# Antibody Fv mutations at a pentatricopeptide repeat interface

The target was a pentatricopeptide repeat-containing protein from Acereae.

Target sequence: MEKREVRPNIVTYNVLIDGYGKIDNLEEAKWLFEEMEEKGVRLDTIVYNTLIDGYYKKGNLEEANRQFEEMEKKGVRYDTVTYTTLIDGYDKIGNLEEENRLFKGMEKRGVRPNVVTCNVLIDGYGKKGKLEEAKQLFKEMENIGVRLDTIAYNTLIYEYRKKRT

Starting Fv, numbered sequentially along each chain: VH: EVQLVQSGAEVKKPGASVKVSCKASGFDIADREMHWVRQRPGQGLEWIGWIDASLSKTMFDPKFQGKARITVDASISTAYLELSRLRSDDTAVYYCSRSPLTYWGQGTLVTVSS VL: AVVMTQTPLSLPVTLGQPASISCKSSQSLVFIKGITIFNWFQQRPGQSPKRLIYLVSNRDSGVPDRFSGSGSGTDFTLKISRVEAEDLGVYYCWQRSNSLSTFGQGTKLEIK

Predicted starting complex, target first:
Amino acid sequence: MEKREVRPNIVTYNVLIDGYGKIDNLEEAKWLFEEMEEKGVRLDTIVYNTLIDGYYKKGNLEEANRQFEEMEKKGVRYDTVTYTTLIDGYDKIGNLEEENRLFKGMEKRGVRPNVVTCNVLIDGYGKKGKLEEAKQLFKEMENIGVRLDTIAYNTLIYEYRKKRT
Amino acid sequence: EVQLVQSGAEVKKPGASVKVSCKASGFDIADREMHWVRQRPGQGLEWIGWIDASLSKTMFDPKFQGKARITVDASISTAYLELSRLRSDDTAVYYCSRSPLTYWGQGTLVTVSS
Amino acid sequence: AVVMTQTPLSLPVTLGQPASISCKSSQSLVFIKGITIFNWFQQRPGQSPKRLIYLVSNRDSGVPDRFSGSGSGTDFTLKISRVEAEDLGVYYCWQRSNSLSTFGQGTKLEIK
Repeated sequence: MEKREVRPNIVTYNVLIDGYGKIDNLEEAKWLFEEMEEKGVRLDTIVYNTLIDGYYKKGNLEEANRQFEEMEKKGVRYDTVTYTTLIDGYDKIGNLEEENRLFKGMEKRGVRPNVVTCNVLIDGYGKKGKLEEAKQLFKEMENIGVRLDTIAYNTLIYEYRKKRT
Repeated sequence: EVQLVQSGAEVKKPGASVKVSCKASGFDIADREMHWVRQRPGQGLEWIGWIDASLSKTMFDPKFQGKARITVDASISTAYLELSRLRSDDTAVYYCSRSPLTYWGQGTLVTVSS
Repeated sequence: AVVMTQTPLSLPVTLGQPASISCKSSQSLVFIKGITIFNWFQQRPGQSPKRLIYLVSNRDSGVPDRFSGSGSGTDFTLKISRVEAEDLGVYYCWQRSNSLSTFGQGTKLEIK
């Protein structure tokens, strides 16, 4: 007798997305993720991005990265939000090496950076005084069709002024 | 498979402390809340509190605040409940469970008597 | 703190007949979009608690379909459509809100 897969839809990912945006209580949201996991409900990229963002906003980048690793272990695809959230987290602690590792992984998997991704990386290069690398990144992003905005441009101008001192 | 195995029964005198252990297998203990629940003789279940080691966070029912301490040693996959200033009405079976409370330890009897 | 009140505390039953247990919370248990973290547990004599129902109305794996949970807000019910001898024991409602949890007092299901 074949095992019957019961697919209880006890919590929809729409509820989880809205819940993280409205509550200050990550523990109850995590409880609901655990209920889904216990029932074999496959979590998708949006649900994992919600967890990663929740950990990031609480300042727990280590746990956010653990969720990122869990996504690969479970065969869940990364998207631009997945990568950009982690890259921004490492930028805030000044770890440019991890920002670059994630960006290279993003390219390797064919996940397109957006303007937010690029602004965070340019900021990371600026914090390390690597103005020429930031300018090269800016050009490369424009060449691949990423429309950079005033924020990215102002970041470069600010870092250029710092170098002249 | 997920298993929770608790330490053996304890006999303590009033005023002493006790530390009950709960060894986890089949999952990373830091990934889940570890809960403690007590059951006094002939009475119902009472929730004590939880720890989430990954968040470095504990929560307690107000009546156990300052009485109970919950810790995790992730290197040996073990959660602990420590109770201080024991009284005879702390005599109970103490259970551990992981979130979302689908797996339970076998219980540990703590007897407090003079 | 949320108080969970079960009625009755003792429920004598005849095998093969239905049983119903009520649980009332001191405040609304709605979390997000109507989701309520509310469970029913069964404890057979000499055993650890076993979860039967989670999120108000969902049976755990291996729980017979004669068990059903329902309710919302402050009022929750566990029903057994036809009581069997293996169902005897104590039943607890339980809630989680604001990272805290509480059990009801328990309802002992026993033979008349």

All structures and binding outcomes here were computed rather than measured.

## CDR-H3 and the VL loops

Step 1 combined VH P100L with VL D60V/R96F. VH P100 had rested against target W31, E34, E35 and E38. VL D60 had formed a salt bridge with target K39, and VL R96 had paired with target E28 while contacting W31. With these mutations introduced, predicted affinity fell sharply. The variant could not be placed reliably, possibly because hydrophobic side chains had replaced charged partners of the target.

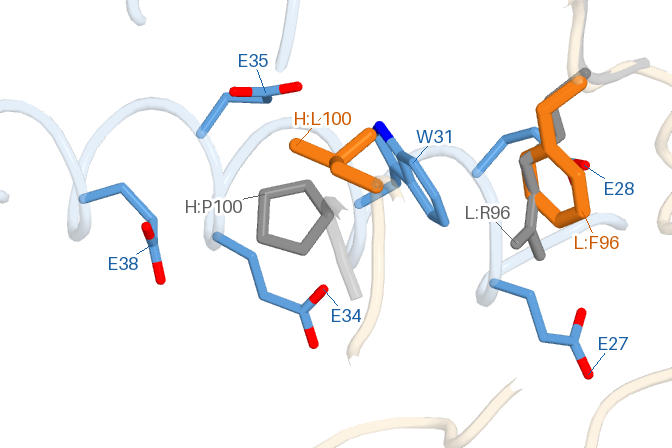
VH P100L and VL R96F overlaid on the earlier pose near target E28, W31 and E35, with old side chains gray, new ones orange and target residues blue. Only one of the repeated predictions is pictured each time, with dashes for its possible hydrogen bonds; the text follows the consensus of the predictions, so the two can differ.

Step 2 paired VH L101G with VL K33N. The leucine had contacted target W31, while the lysine had touched target V15 and formed a salt bridge with D18. The mutations were predicted to make the binder inferior to the running best. The asparagine hydrogen-bonded to the V15 backbone but lost D18, and both VH G101 and VH H35 lost W31. Less burial of the tryptophan and the missing charge pair were plausible causes.

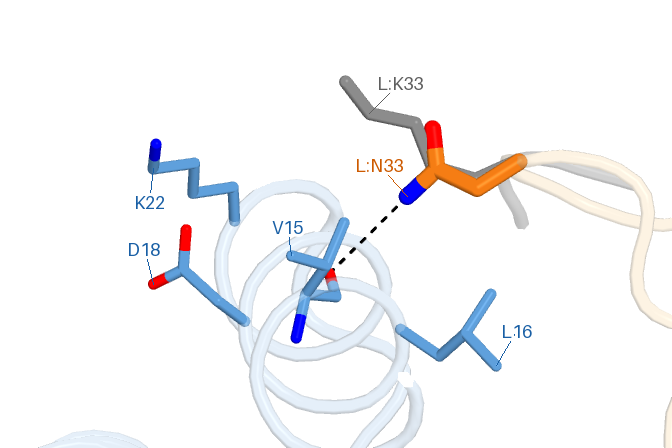
VL K33N beside target V15, L16, D18 and K22.

Step 3 introduced VL R59L/S99G. R59 had made no persistent target contact, and S99 had a backbone hydrogen bond to target E28. The computed effect on binding was favorable, and both mutations were carried forward. G99 kept the bond, which needs no side chain, and L59 grazed target R4. Removing a positive charge near that arginine may have helped, although the contacts offered little explanation.

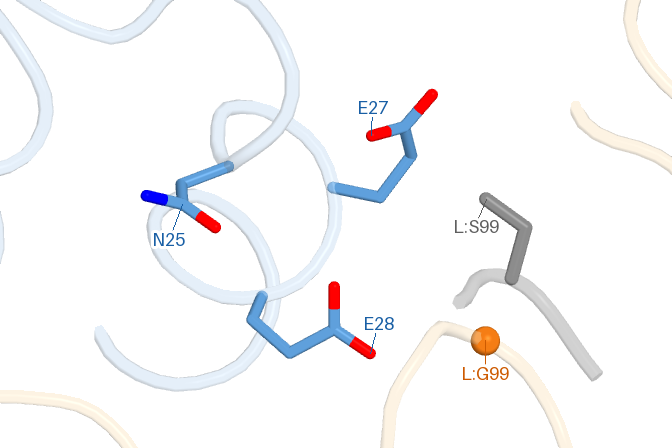
VL S99G beside target N25, E27 and E28.

## CDR-H1 and CDR-L1

Step 4 combined VH R32K/R98Y with VL F31W. VH R32 had contacted target E34 and formed salt bridges with E37 and E38, and VH R98 had also paired with E38. VL F31 had lain against target V15, N25, E28 and L32. Relative to the running best, the mutations were predicted to strongly disfavor complex formation. No dependable binding mode emerged. Weaker pairing with the glutamates or crowding by the larger tryptophan could have been responsible.

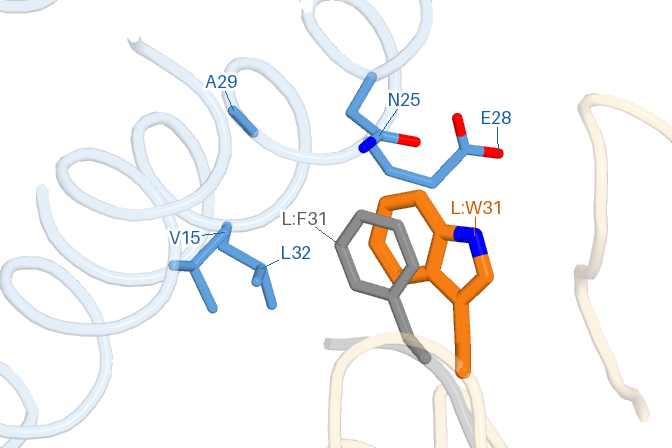
VL F31W overlaid on the earlier pose near target V15, N25, E28 and L32.

Step 5 made VH D31E/R32S. D31 had a salt bridge to target R66, while R32 engaged target E34, E37 and E38. In the prediction, the variant underperformed the running best by a wide margin. Its position on the target was uncertain. Glutamate preserved the charge at position 31, so a short, neutral serine facing the acidic patch seemed the likelier cause.

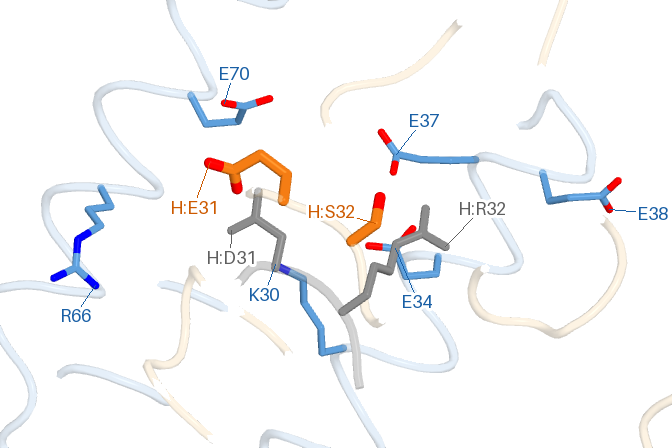
VH D31E/R32S near target E34, E37, E38 and R66.

Step 6 paired VH R32N, at the same glutamate contacts, with VL I37K, where isoleucine had touched target E28, W31 and L32. Modelled affinity dropped steeply, and again no reliable pose was found. Asparagine could not form the salt bridges, and lysine would have brought a charge against hydrophobic W31 and L32. Every replacement of VH R32 had now accompanied a large loss, which suggested a need for arginine, although none was tested alone.

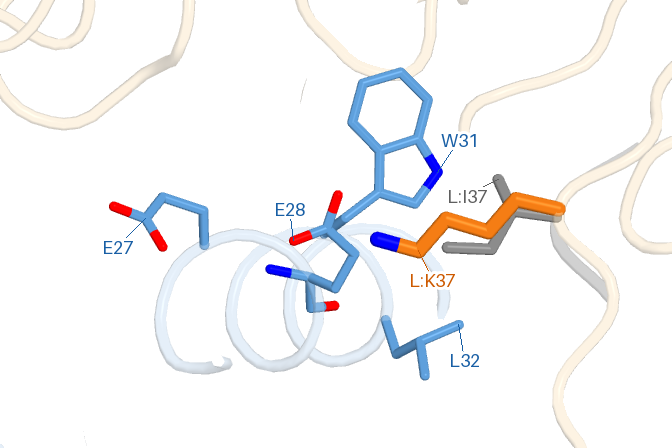
VL I37K overlaid on the earlier pose near target E28, W31 and L32.

Step 7 combined VH D31T with VL F31H/T36S. VH D31 had paired with target R66, VL F31 had touched target V15, N25, E28 and L32, and VL T36 had no lasting contact. The resulting binder was predicted to be superior and became the running best. VH T31 made a backbone hydrogen bond to target K30, VL H31 hydrogen-bonded to target Y20, and VL S36 stayed clear. VH R32 also gained a salt bridge with target E34. These polar contacts may have outweighed the loss of the R66 pair and some CDR-L1 packing.

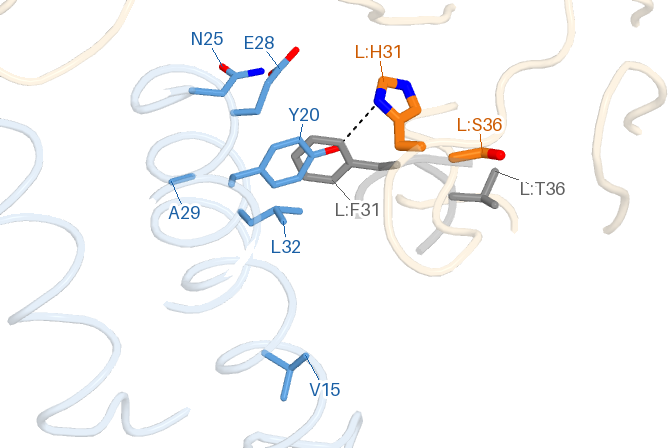
VL F31H/T36S near target Y20, N25, E28 and L32.

## CDR-H2 and CDR-L1

Step 8 paired VH L55I with VL I37L. VH L55 had contacted target L26, E27 and Y55, whereas VL I37 now touched only target W31. The predicted effect was favorable, and both mutations were retained. VH I55 shifted to target E63, and VL L37 reached target Y20, E28, W31 and L32. VL I32 gained target V15, and VL Y54 and N58 gained target P8, although VH R32 lost its E34 salt bridge. Broader nonpolar packing by VL probably contributed, but neither mutation was isolated.

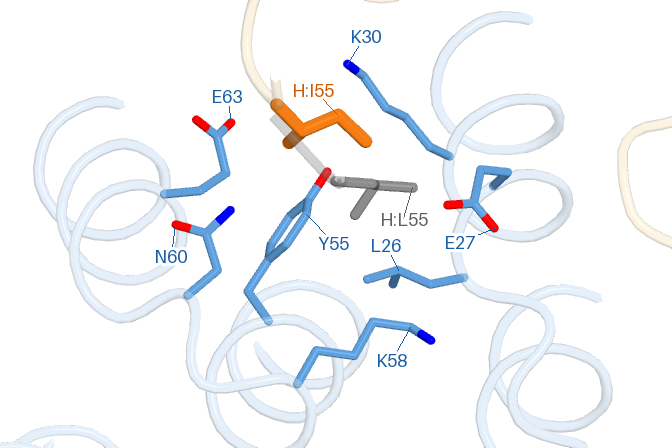
VH L55I among target L26, E27, Y55 and E63.

Step 9 combined VH D52N with VL S36Q. The aspartate had a salt bridge to target K30, and the serine only brushed target Y20. Relative to the running best, the pair appeared to disfavor formation of the modelled complex. Neither new residue held a target contact. VL I32 also lost target V15 and L16, and VL L37 lost Y20. Neutralizing the partner of K30, loosening CDR-L1, or both could account for the decline.

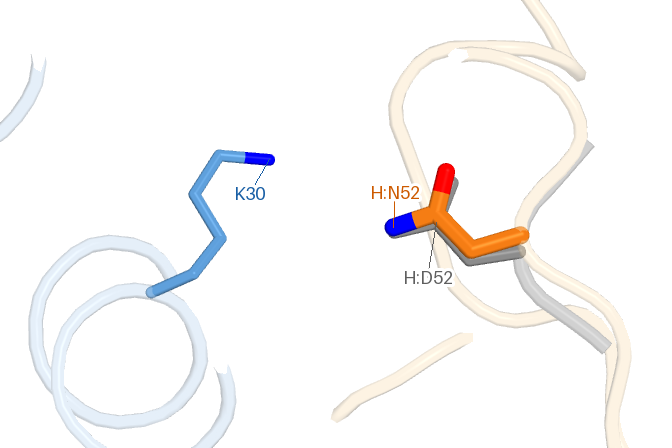
VH D52N beside target K30.

Step 10 introduced VL I32L/I35L/R96L. I32 had covered target V15, L16, G19 and Y20, I35 had touched L16, and R96 had paired with target E28 beside W31. The variant was computed to perform far below the running best. L35 kept its contact, but L32 retained only V15 and G19, and L96 only W31. VH K57 also lost its salt bridge to target E27. As in step 1, a hydrophobic residue at VL 96 could not complement E28, which may have compounded the poorer fit at VL 32.

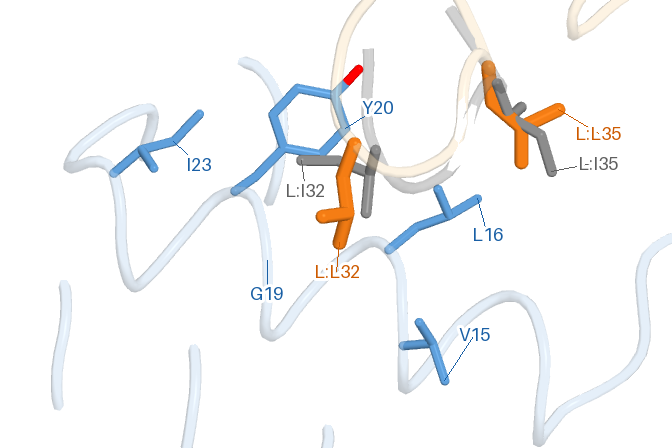
VL I32L/I35L near target V15, L16, G19 and Y20.

## CDR-H3 and the surrounding contacts

Step 11 combined VH K57V/P100H with VL V30I. VH K57 had a salt bridge to target E27, VH P100 lay against target W31, E35 and E38, and VL V30 skimmed target Y20, I23 and N25. With these mutations, predicted affinity fell. VH H100 hydrogen-bonded to E35 and the W31 backbone, but VH V57 and VL I30 held no contacts, and VH H35, S99 and L101 all lost W31. The new bonds apparently did not repay the lost charge pair and tryptophan packing.

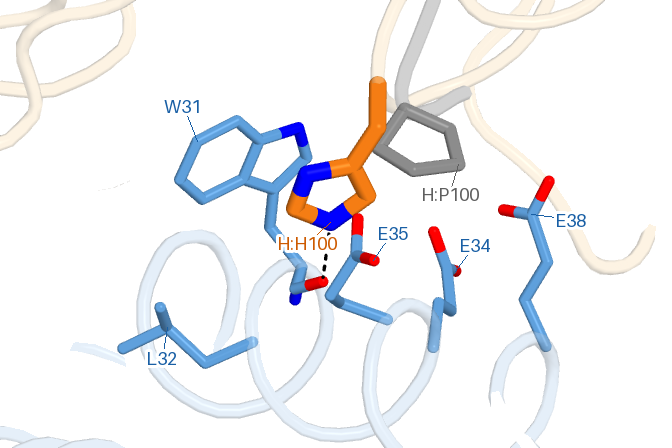
VH P100H near target W31, E34, E35 and E38.

Step 12 made VH S54T/S99H/P100I. S54 had lightly touched target K30 and E63, S99 had contacted target W31 and hydrogen-bonded to E34, and P100 had met W31, E35 and E38. The binder was predicted to be far inferior to the running best. T54 remained peripheral. H99 and I100 both contacted W31 and E34, but the hydrogen bond disappeared, as did the VH R32 salt bridge to E38 and the VH H35 contact with W31. Bulkier residues, without the rigidity of proline, may have unsettled the fit of CDR-H3.

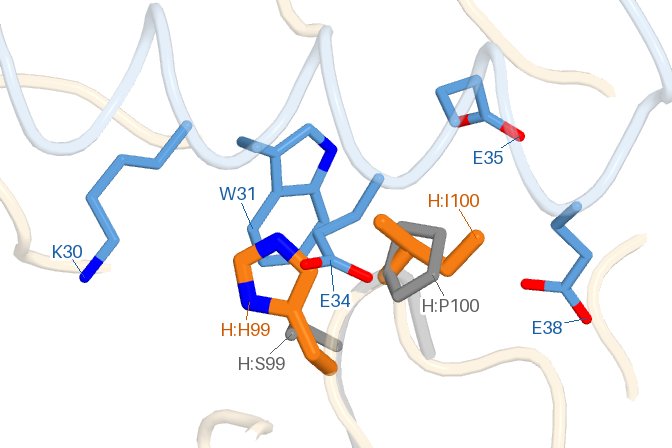
VH S99H/P100I near target W31, E34, E35 and E38.

Step 13 paired VH T102S with the framework mutation VL Y54W. The threonine had hydrogen-bonded to target E38, and the tyrosine had rested against target P8 and K39. The computed effect on binding was strongly unfavorable. The serine kept the bond and the tryptophan added target E35, so local contacts did not explain the loss. Farther away, VL I32 lost target V15 and L16 and VL L37 lost Y20, suggesting that CDR-L1 had shifted.

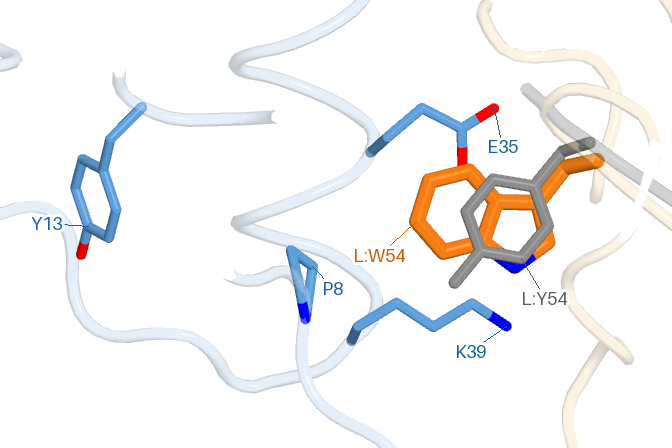
VL Y54W near target P8, Y13, E35 and K39.

Step 14 introduced VL K33R/S36L. K33 had contacted target V15, and S36 had grazed target Y20. The pair was predicted to strongly disfavor complex formation relative to the running best. R33 moved to target N14 and D18, L36 made no lasting contact, and VL I32 lost target L16, G19 and Y20. As with glutamine in step 9, a larger residue at VL 36 coincided with weaker I32 packing, perhaps by altering the shape of the loop.

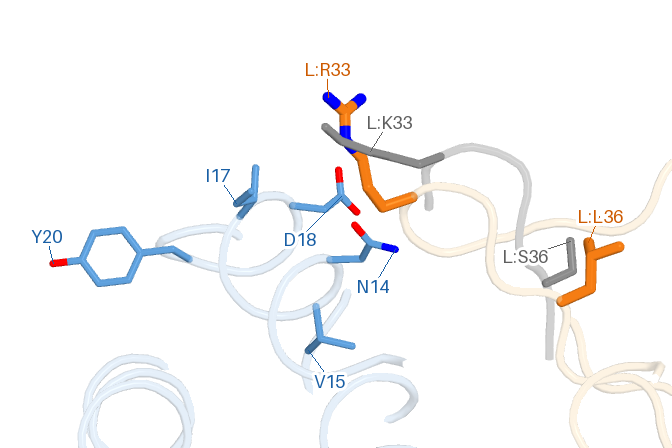
VL K33R/S36L near target N14, V15, D18 and Y20.

## The whole interface

The best design came from step 8 and carried VH D31T/L55I and VL F31H/T36S/I37L/R59L/S99G. It was predicted to bind far better than the starting Fv, with a confidently modelled interface.

Final Fv: VH: EVQLVQSGAEVKKPGASVKVSCKASGFDIATREMHWVRQRPGQGLEWIGWIDASISKTMFDPKFQGKARITVDASISTAYLELSRLRSDDTAVYYCSRSPLTYWGQGTLVTVSS VL: AVVMTQTPLSLPVTLGQPASISCKSSQSLVHIKGISLFNWFQQRPGQSPKRLIYLVSNLDSGVPDRFSGSGSGTDFTLKISRVEAEDLGVYYCWQRSNGLSTFGQGTKLEIK

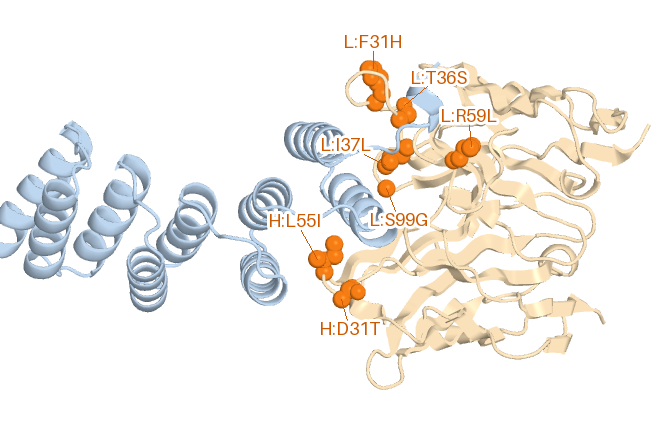
The final complex, with the target pale blue, the binder pale orange and side chains that differ from the start as orange spheres.

Because mutations were always tested in groups, preferences at single positions remained inferences. The predictions favored a binder that enclosed target W31 with VH H35, S99, P100 and L101 and VL L37, W94 and R96. They also favored aliphatic CDR-L1 side chains, VL I32, I35 and L37, across target V15, L16, G19, Y20 and L32, with a small residue at VL 36.

Around this core, the predictions favored complementary charges. Basic VH R32, R98 and K57 met target E37, E38 and E27, and VL R96 and R51 met target E28 and E35. Acidic VH D52 and VL D60 met target K30 and K39. The salt bridge to target R66 appeared dispensable. The changes to avoid were removing the other charged partners, replacing VH P100, introducing charge at VL 37, and adding bulk at VH 99, VL 36 or VL 54.